Biochemist: The target is a DUF7344 domain-containing protein from Halobacteria.

Its sequence is: MTGTESFENPVSELHHALRATRRRTVVSLLTNSEEATIPVRSLAREIAAEEHSIPTAAASGEPYRNVYNALSQTHLPTLSSTGVIIYDPKRQKISAGPNLTVAYIIIEMTRPTVTLLFDQPEQRMGEQIMTD

The starting minibinder is: SEEEERKEIFQAFFDFYVDSAKDPDEEKFEKKNEELKKELIKFRVKRKKEENPDFTEEDEEEVKEETEEYLKESKKVYKKLAKFLEEEKNQ

The predicted pose of the binder on its target:
């Protein structure tokens, strides 16, 4: 799967990979992390907290599980297939892929448009709109 | 609906920025960016008029100016991306 998509048009594949708000948040969280790897559970808590406007410590239950399942089943495999991240599904953690830097620059480029469309200050943890 | 229009405008900007970075051309970028800026201003003005019955022509100019100021940042980052991709070709 991943080998076929990576050889044709890396920027086109980044286009698809970055259309989802949750995937853009993952890219931002990993780019801004001081750690080389991030557990999927940490990603799920941060994203669920952001989506519900609550502290990360309060992100649990169904909001957390919904995000965790979407990450593991769809979003992280999608980001991995484009080289944005390296996803370890057995250990449920991610690390930087070779295309992470360019993916983040694309997100940074669109951030002013997000702010203007939603009249919202940019999020500290991520640079996305709440759209899925 | 408003949500569909918001999503379409965002998607148009996203698609444009990504596609433009693949084959950088400042004049082409500026022309297309101006087209999308007008659509964004139109959307923002419409929304603010619906929220504020006292919305004035001066308020409309403020929306235009704010939109232009924010999109200048996008252009700076576009140039950064174009440079980054050019350097990767040379490696």

Structural biologist: All structures and binding effects here are computed, not measured.

Biochemist: What does Phe10Pro/Tyr70Met do to the binder?

Structural biologist: It ranks far worse than the start, our reference. Originally, Phe10 in helix 1 touches target Val114, and Tyr70 in helix 3 covers target Pro112, Thr115 and Leu116. The mutant has no reliable pose. Proline may disrupt helix 1, though neither mutation is isolated.

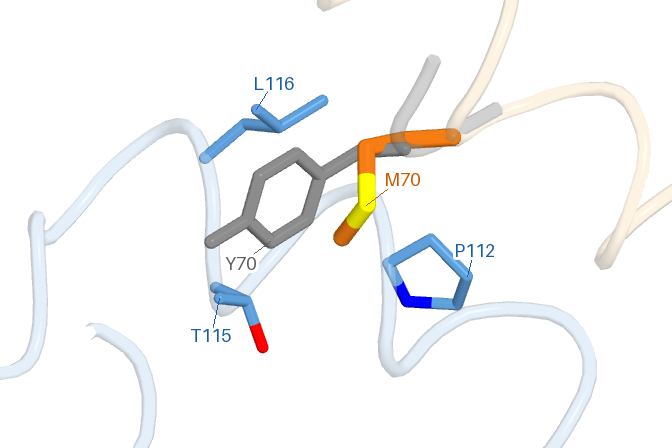
Tyr70Met is shown with the old side chain gray, the new one orange, and target Pro112, Thr115 and Leu116 blue. Only one of the repeated predictions is pictured each time, with dashes for its possible hydrogen bonds; the description keeps to bonds found in a majority of the models.

Biochemist: What about Tyr17Ala/Arg47Val?

Structural biologist: That is predicted to be neutral, so the reference stays. The binder shifts, and position 17 in helix 1 trades target Thr110 for Ile106 while keeping Met109, suggesting that the ring is dispensable. Position 47 in helix 2 makes no lasting contact either way.

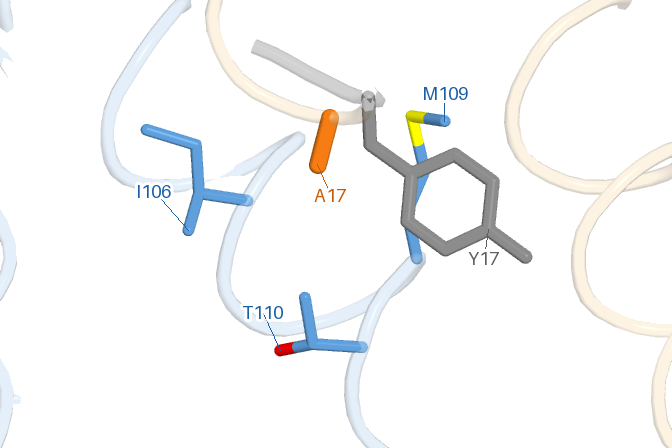
Tyr17Ala appears beside target Ile106, Met109 and Thr110, with the old binder overlaid on the new pose.

Biochemist: And Phe13His/Tyr17His?

Structural biologist: Predicted affinity decreases. The original helix 1 rings rest against target Thr113, Met109 and Thr110. The mutant's placement is uncertain, but two more polar histidines may suit these methyl-bearing side chains poorly.

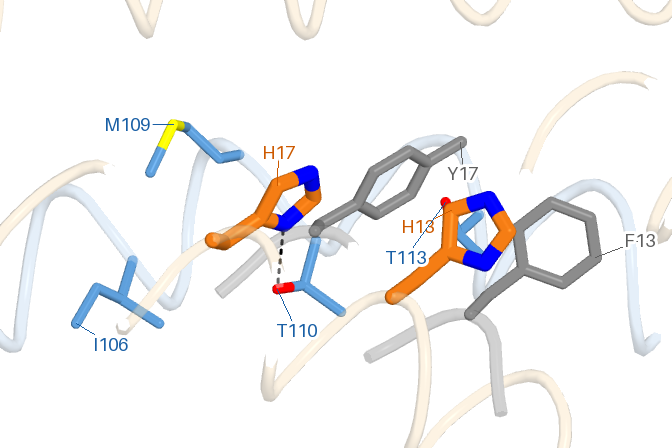
Phe13His and Tyr17His are drawn with target Ile106, Met109, Thr110 and Thr113.

Biochemist: How does Arg6Leu/Lys22Leu/Arg44Lys/Phe84Tyr fare?

Structural biologist: It is predicted to be strongly deleterious. In the reference, Arg6 hydrogen-bonds to the target's Leu117 backbone, Lys22 touches its Val11, Arg44 its Leu116, and Phe84 its Thr101 and Val102. Leucine's side chain cannot make that bond, but with all three helices changed and no dependable pose, the cause stays open.

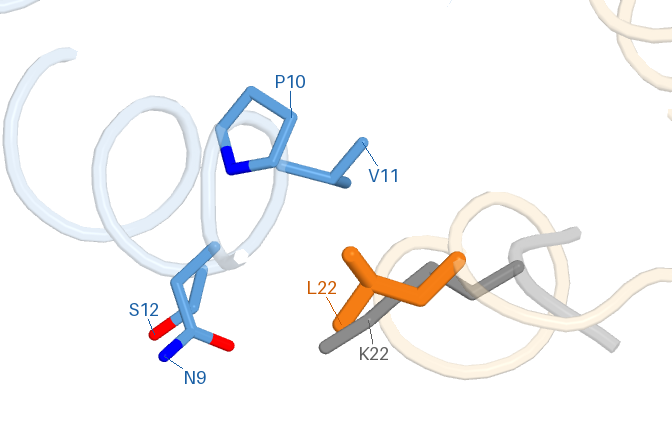
Lys22Leu is shown with target Asn9, Pro10, Val11 and Ser12.

Biochemist: What happens with Phe13Ile/Lys22Arg?

Structural biologist: It ranks worse. These helix 1 positions keep their respective target partners, Thr113 and Val11, while binder Tyr17 loses target Thr110. So small a change doesn't clearly explain the decline.

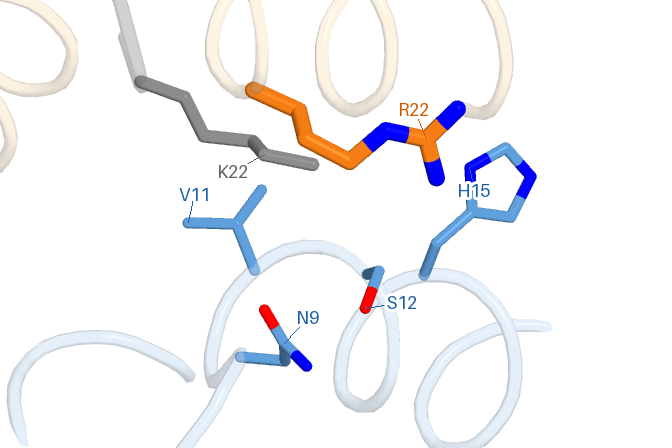
Lys22Arg appears with target Val11, Ser12 and His15.

Biochemist: And Phe10Trp/Asp15Gln/Tyr17Phe/Ser74Phe?

Structural biologist: Predicted affinity falls sharply, and no clear pose emerges. Reference Asp15 forms a salt bridge with target Arg19, and Ser74 in helix 3 hydrogen-bonds to the target's Met109 backbone. Glutamine lacks the charge and phenylalanine the hydroxyl, though the altered rings at 10 and 17 could also contribute.

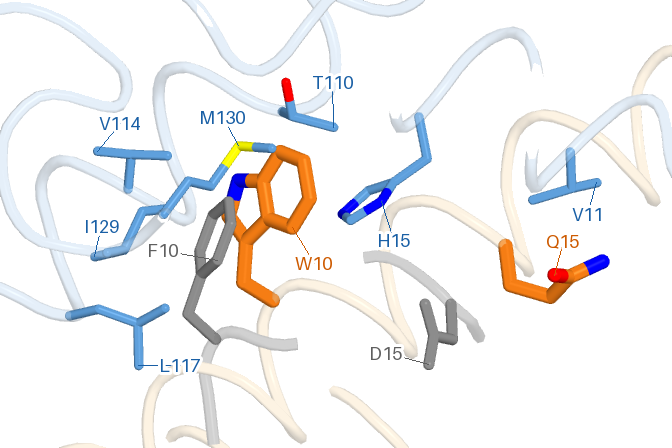
Phe10Trp and Asp15Gln are drawn with target residues including His15, Val114 and Leu117.

Biochemist: What does Phe14Tyr/Leu85Glu do?

Structural biologist: It is predicted to diminish binding. Phe14 in helix 1 nestles among target His15, Leu18, Ile106 and Thr110; tyrosine hydrogen-bonds to the His15 backbone but leaves Leu18. In helix 3, Leu85 grazes target Val102, whereas glutamate bonds to the target's Val11 backbone. Binder Asp15 loses its salt bridge, so the new bonds may not repay what is lost.

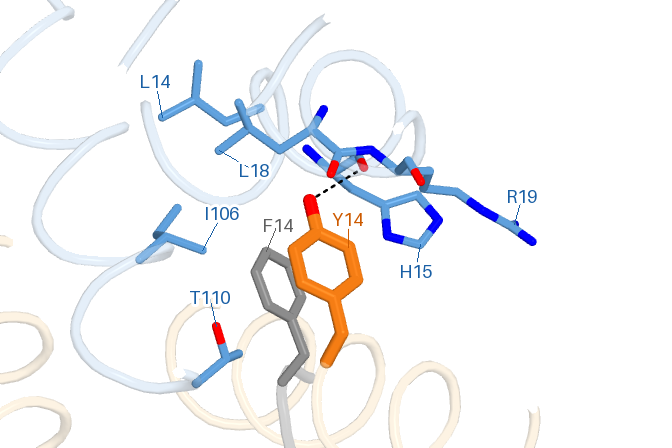
Phe14Tyr is shown among target His15, Leu18, Arg19, Ile106 and Thr110.

Biochemist: How about Tyr17Phe/Val18Ile/Arg44Lys/Val77Asn?

Structural biologist: That is predicted to be harmful. Reference Val18 fits against target Val11, His15 and Ile106, and Val77 in helix 3 against target Glu108 and Met109. Extra bulk at 18 or polarity at 77 might disturb this packing, but the mutant cannot be placed reliably.

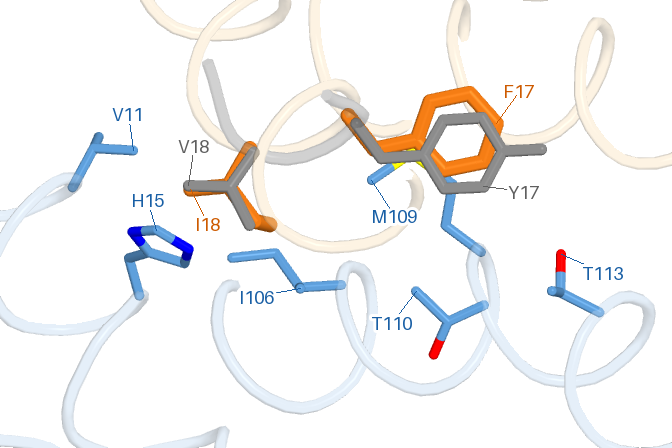
Val18Ile and Tyr17Phe are overlaid on the earlier pose beside target Val11, His15, Ile106 and Met109.

Biochemist: And Ile9Lys/Tyr78Leu?

Structural biologist: It ranks worse, with an uncertain pose. Ile9 in helix 1 normally meets target Leu117, and Tyr78 in helix 3 meets target Met109. Adding charge at one hydrophobic contact while shrinking the other plausibly loosens the packing.

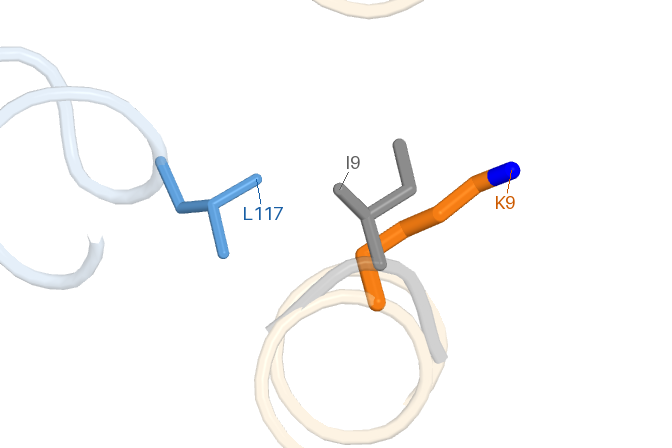
Ile9Lys appears with target Leu117.

Biochemist: What comes of Arg6Ala/Ile9Ser/Asp15Leu/Tyr78Gln?

Structural biologist: Predicted affinity decreases greatly. There is no trustworthy pose, but two side chains touching target Leu117 are shortened, the charge facing target Arg19 disappears, and a ring against target Met109 goes. Any of these could matter.

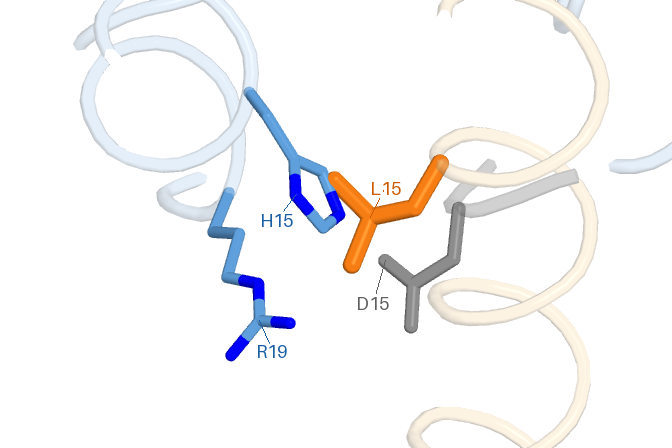
Asp15Leu is overlaid on the earlier pose beside target His15 and Arg19.

Biochemist: What about Tyr17Ala/Phe84Tyr?

Structural biologist: It is predicted to be harmless, though no improvement, so the reference stands. The pose shifts, with Ala17 again meeting target Ile106 and Met109. In helix 3, position 84 keeps target Thr101 but loses Val102, and binder Asp15 loses its salt bridge, apparently at little net cost.

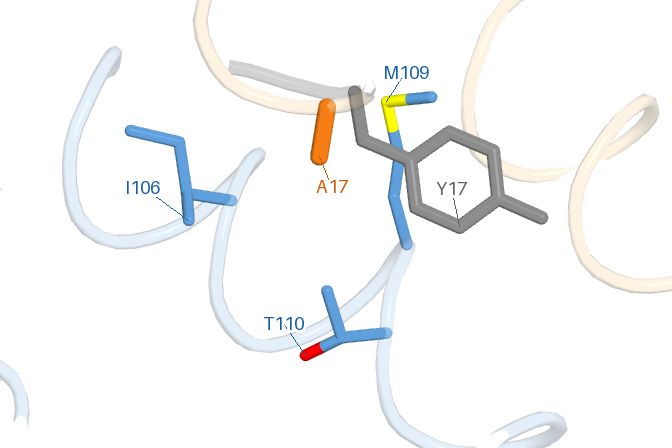
Tyr17Ala is drawn with target Ile106, Met109 and Thr110, the old binder superposed on the new pose.

Biochemist: And Phe14Leu/Tyr70Lys?

Structural biologist: This pair is predicted to boost binding greatly and becomes the reference. Binder Leu14 keeps target Leu18 and adds Arg19, giving up His15, Ile106 and Thr110. Lys70 retains tyrosine's three partners, presumably through its long hydrocarbon stem. Binder Val18 gains the target's own Leu14, and binder Ala21 gains target Ile106. A smaller residue at 14 may let helix 1 settle closer, though neither mutation can be credited alone.

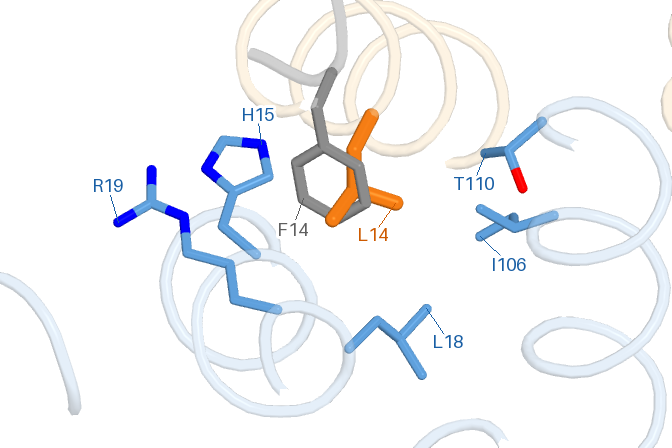
Phe14Leu is shown among target His15, Leu18, Arg19, Ile106 and Thr110.

Biochemist: How does Gln11Asp/Phe16Asn/Phe29Tyr/Glu51Lys compare with that?

Structural biologist: It ranks better, and all four mutations carry forward. Asp11 in helix 1 rests against target Arg19, and Tyr29 in helix 2 against target Met109, residues their predecessors only brush. A negative charge plausibly suits that arginine. Binder Tyr17 also gains a hydrogen bond to the target's Met109 backbone. Positions 16 and 51 lack persistent contacts before and after.

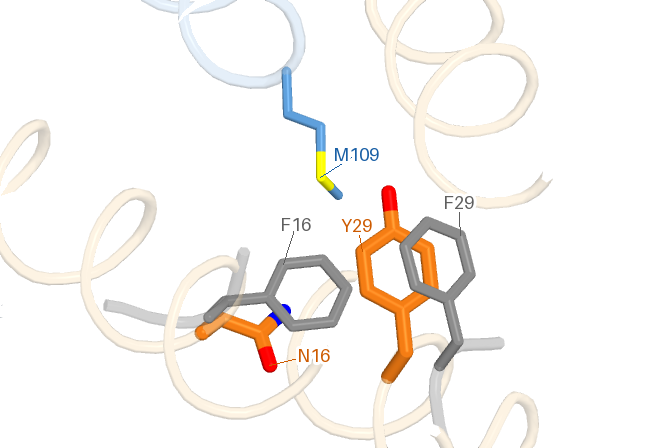
Phe29Tyr and Phe16Asn appear with target Met109.

Biochemist: What does Tyr29Ile/Leu71Phe do?

Structural biologist: It is predicted to be deleterious. Phe71 in helix 3 adds target Pro112 and Thr113 to leucine's Leu116 contact, but Ile29 loses target Met109. Binder Arg44 and Lys48 also lose their salt bridges to target Asp119, and these losses may outweigh the extra packing.

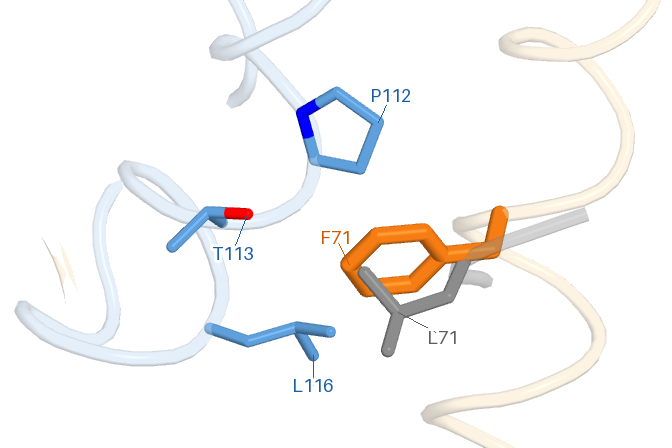
Leu71Phe is drawn with target Pro112, Thr113 and Leu116.

Biochemist: And Tyr17Ala/Val77Ala?

Structural biologist: Predicted affinity increases, making this the reference. Ala17 still touches target Met109 but gives up the backbone bond and Thr110, while Ala77 keeps target Glu108 and Met109. Binder Asp11 gains a salt bridge to target Arg19, and binder Leu14 and Leu81 reach target Thr110 and Met109, respectively. Less bulk may allow a closer fit. Both earlier Tyr17Ala mutants are neutral, so the gain may depend on Val77Ala or the changed background.

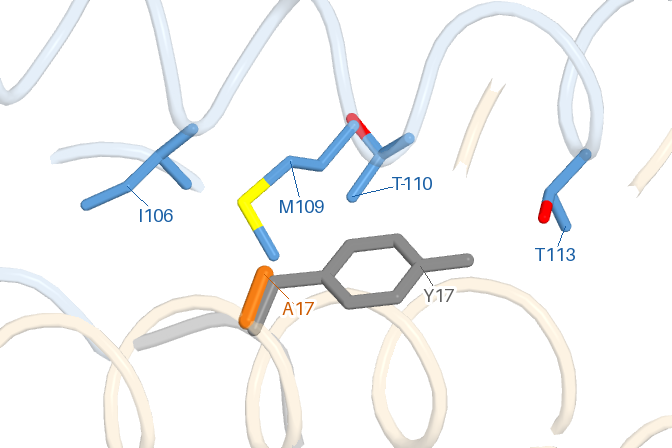
Tyr17Ala is shown with target Ile106, Met109, Thr110 and Thr113.

Biochemist: How about Arg6Phe/Ala77Arg?

Structural biologist: It ranks far worse and has no convincing pose. Phenylalanine cannot reproduce Arg6's hydrogen bond from helix 1 to target Leu117, and arginine may be too large where Ala77 meets target Glu108 and Met109.

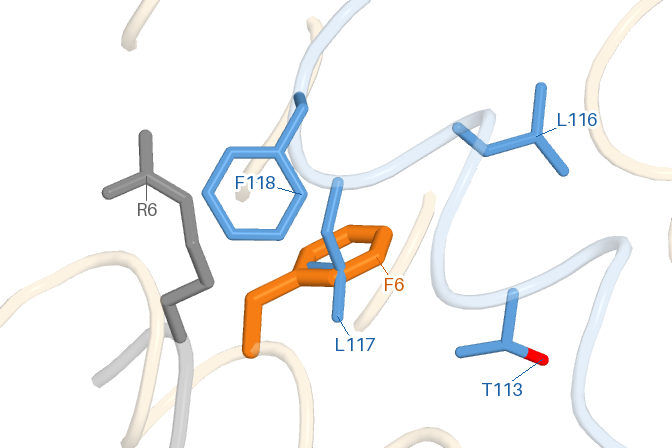
Arg6Phe is overlaid on the earlier pose beside target Leu116, Leu117 and Phe118.

Biochemist: What happens with Phe13Pro/Arg44Leu?

Structural biologist: It is predicted to be very harmful, and its placement is unresolved. Proline may distort helix 1 where Phe13 touches target Thr113. In helix 2, leucine can supply neither Arg44's hydrogen bond to the target's Leu116 backbone nor its salt bridge to Asp119.

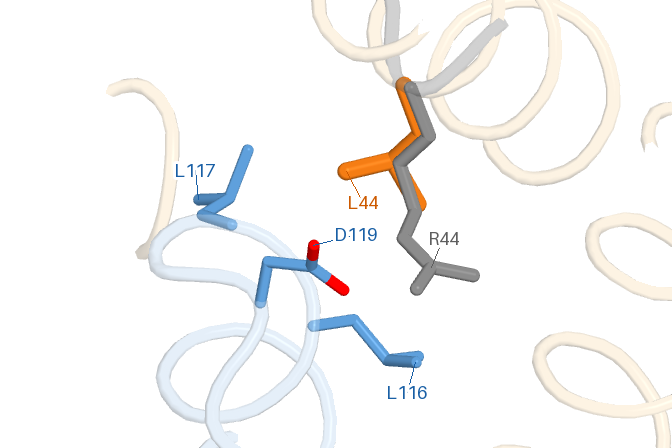
Arg44Leu is superposed on the earlier pose with target Leu116, Leu117 and Asp119.

Biochemist: And Arg6Phe/Lys48Asn/Glu66Trp/Glu73Phe?

Structural biologist: Predicted affinity drops steeply. The mutations remove Arg6's hydrogen-bonding group and Lys48's charge opposite target Asp119, and put large rings in helix 3 where the glutamates merely skim target Leu116 and Pro112. Without a reliable pose, their roles remain unclear.

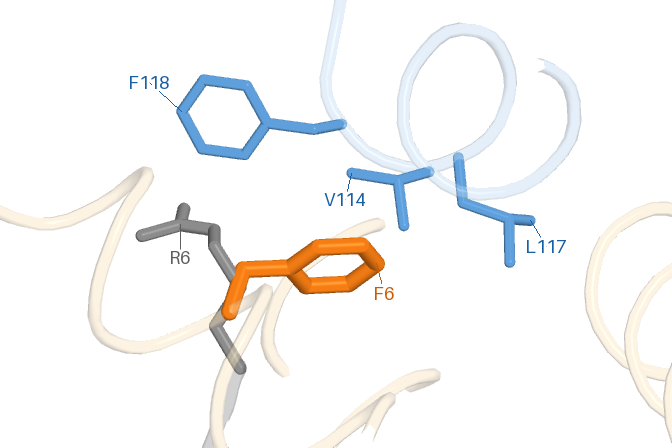
Arg6Phe appears with target Val114, Leu117 and Phe118.

Biochemist: Which design ranks best overall?

Structural biologist: The one carrying Gln11Asp/Phe14Leu/Phe16Asn/Tyr17Ala/Phe29Tyr/Glu51Lys/Tyr70Lys/Val77Ala. It ranks far better than the start, with a confidently predicted interface.

Its sequence is: SEEEERKEIFDAFLDNAVDSAKDPDEEKYEKKNEELKKELIKFRVKRKKEKNPDFTEEDEEEVKEETEEKLKESKKAYKKLAKFLEEEKNQ

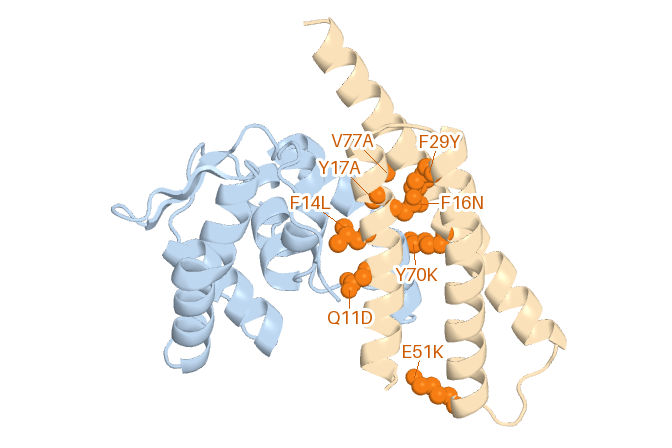
The final complex has the target pale blue, the binder pale orange, and side chains differing from the start as orange spheres.

Biochemist: So what does this target want from a binder?

Structural biologist: The predictions favor hydrophobic packing along the target helix from Thr101 to Phe118, supplied by binder Ile9, Phe10, Phe13, Val18, Tyr29, Leu40, Phe43, Leu71, Tyr78, Leu81 and Phe84. In combination, they favor modest bulk too: leucine at binder position 14, lysine at 70, and alanine at 17 and 77.

Around that core, they favor acidic binder residues at 11 and 15 facing target Arg19, basic ones at 44 and 48 facing target Asp119, and backbone hydrogen bonds donated by binder Arg6, Arg44 and Ser74. They argue against prolines in helix 1, polar replacements at hydrophobic contacts such as binder positions 9 and 13, and removing Arg6 or the charges facing target Asp119, although each warning rests on mutants with several changes.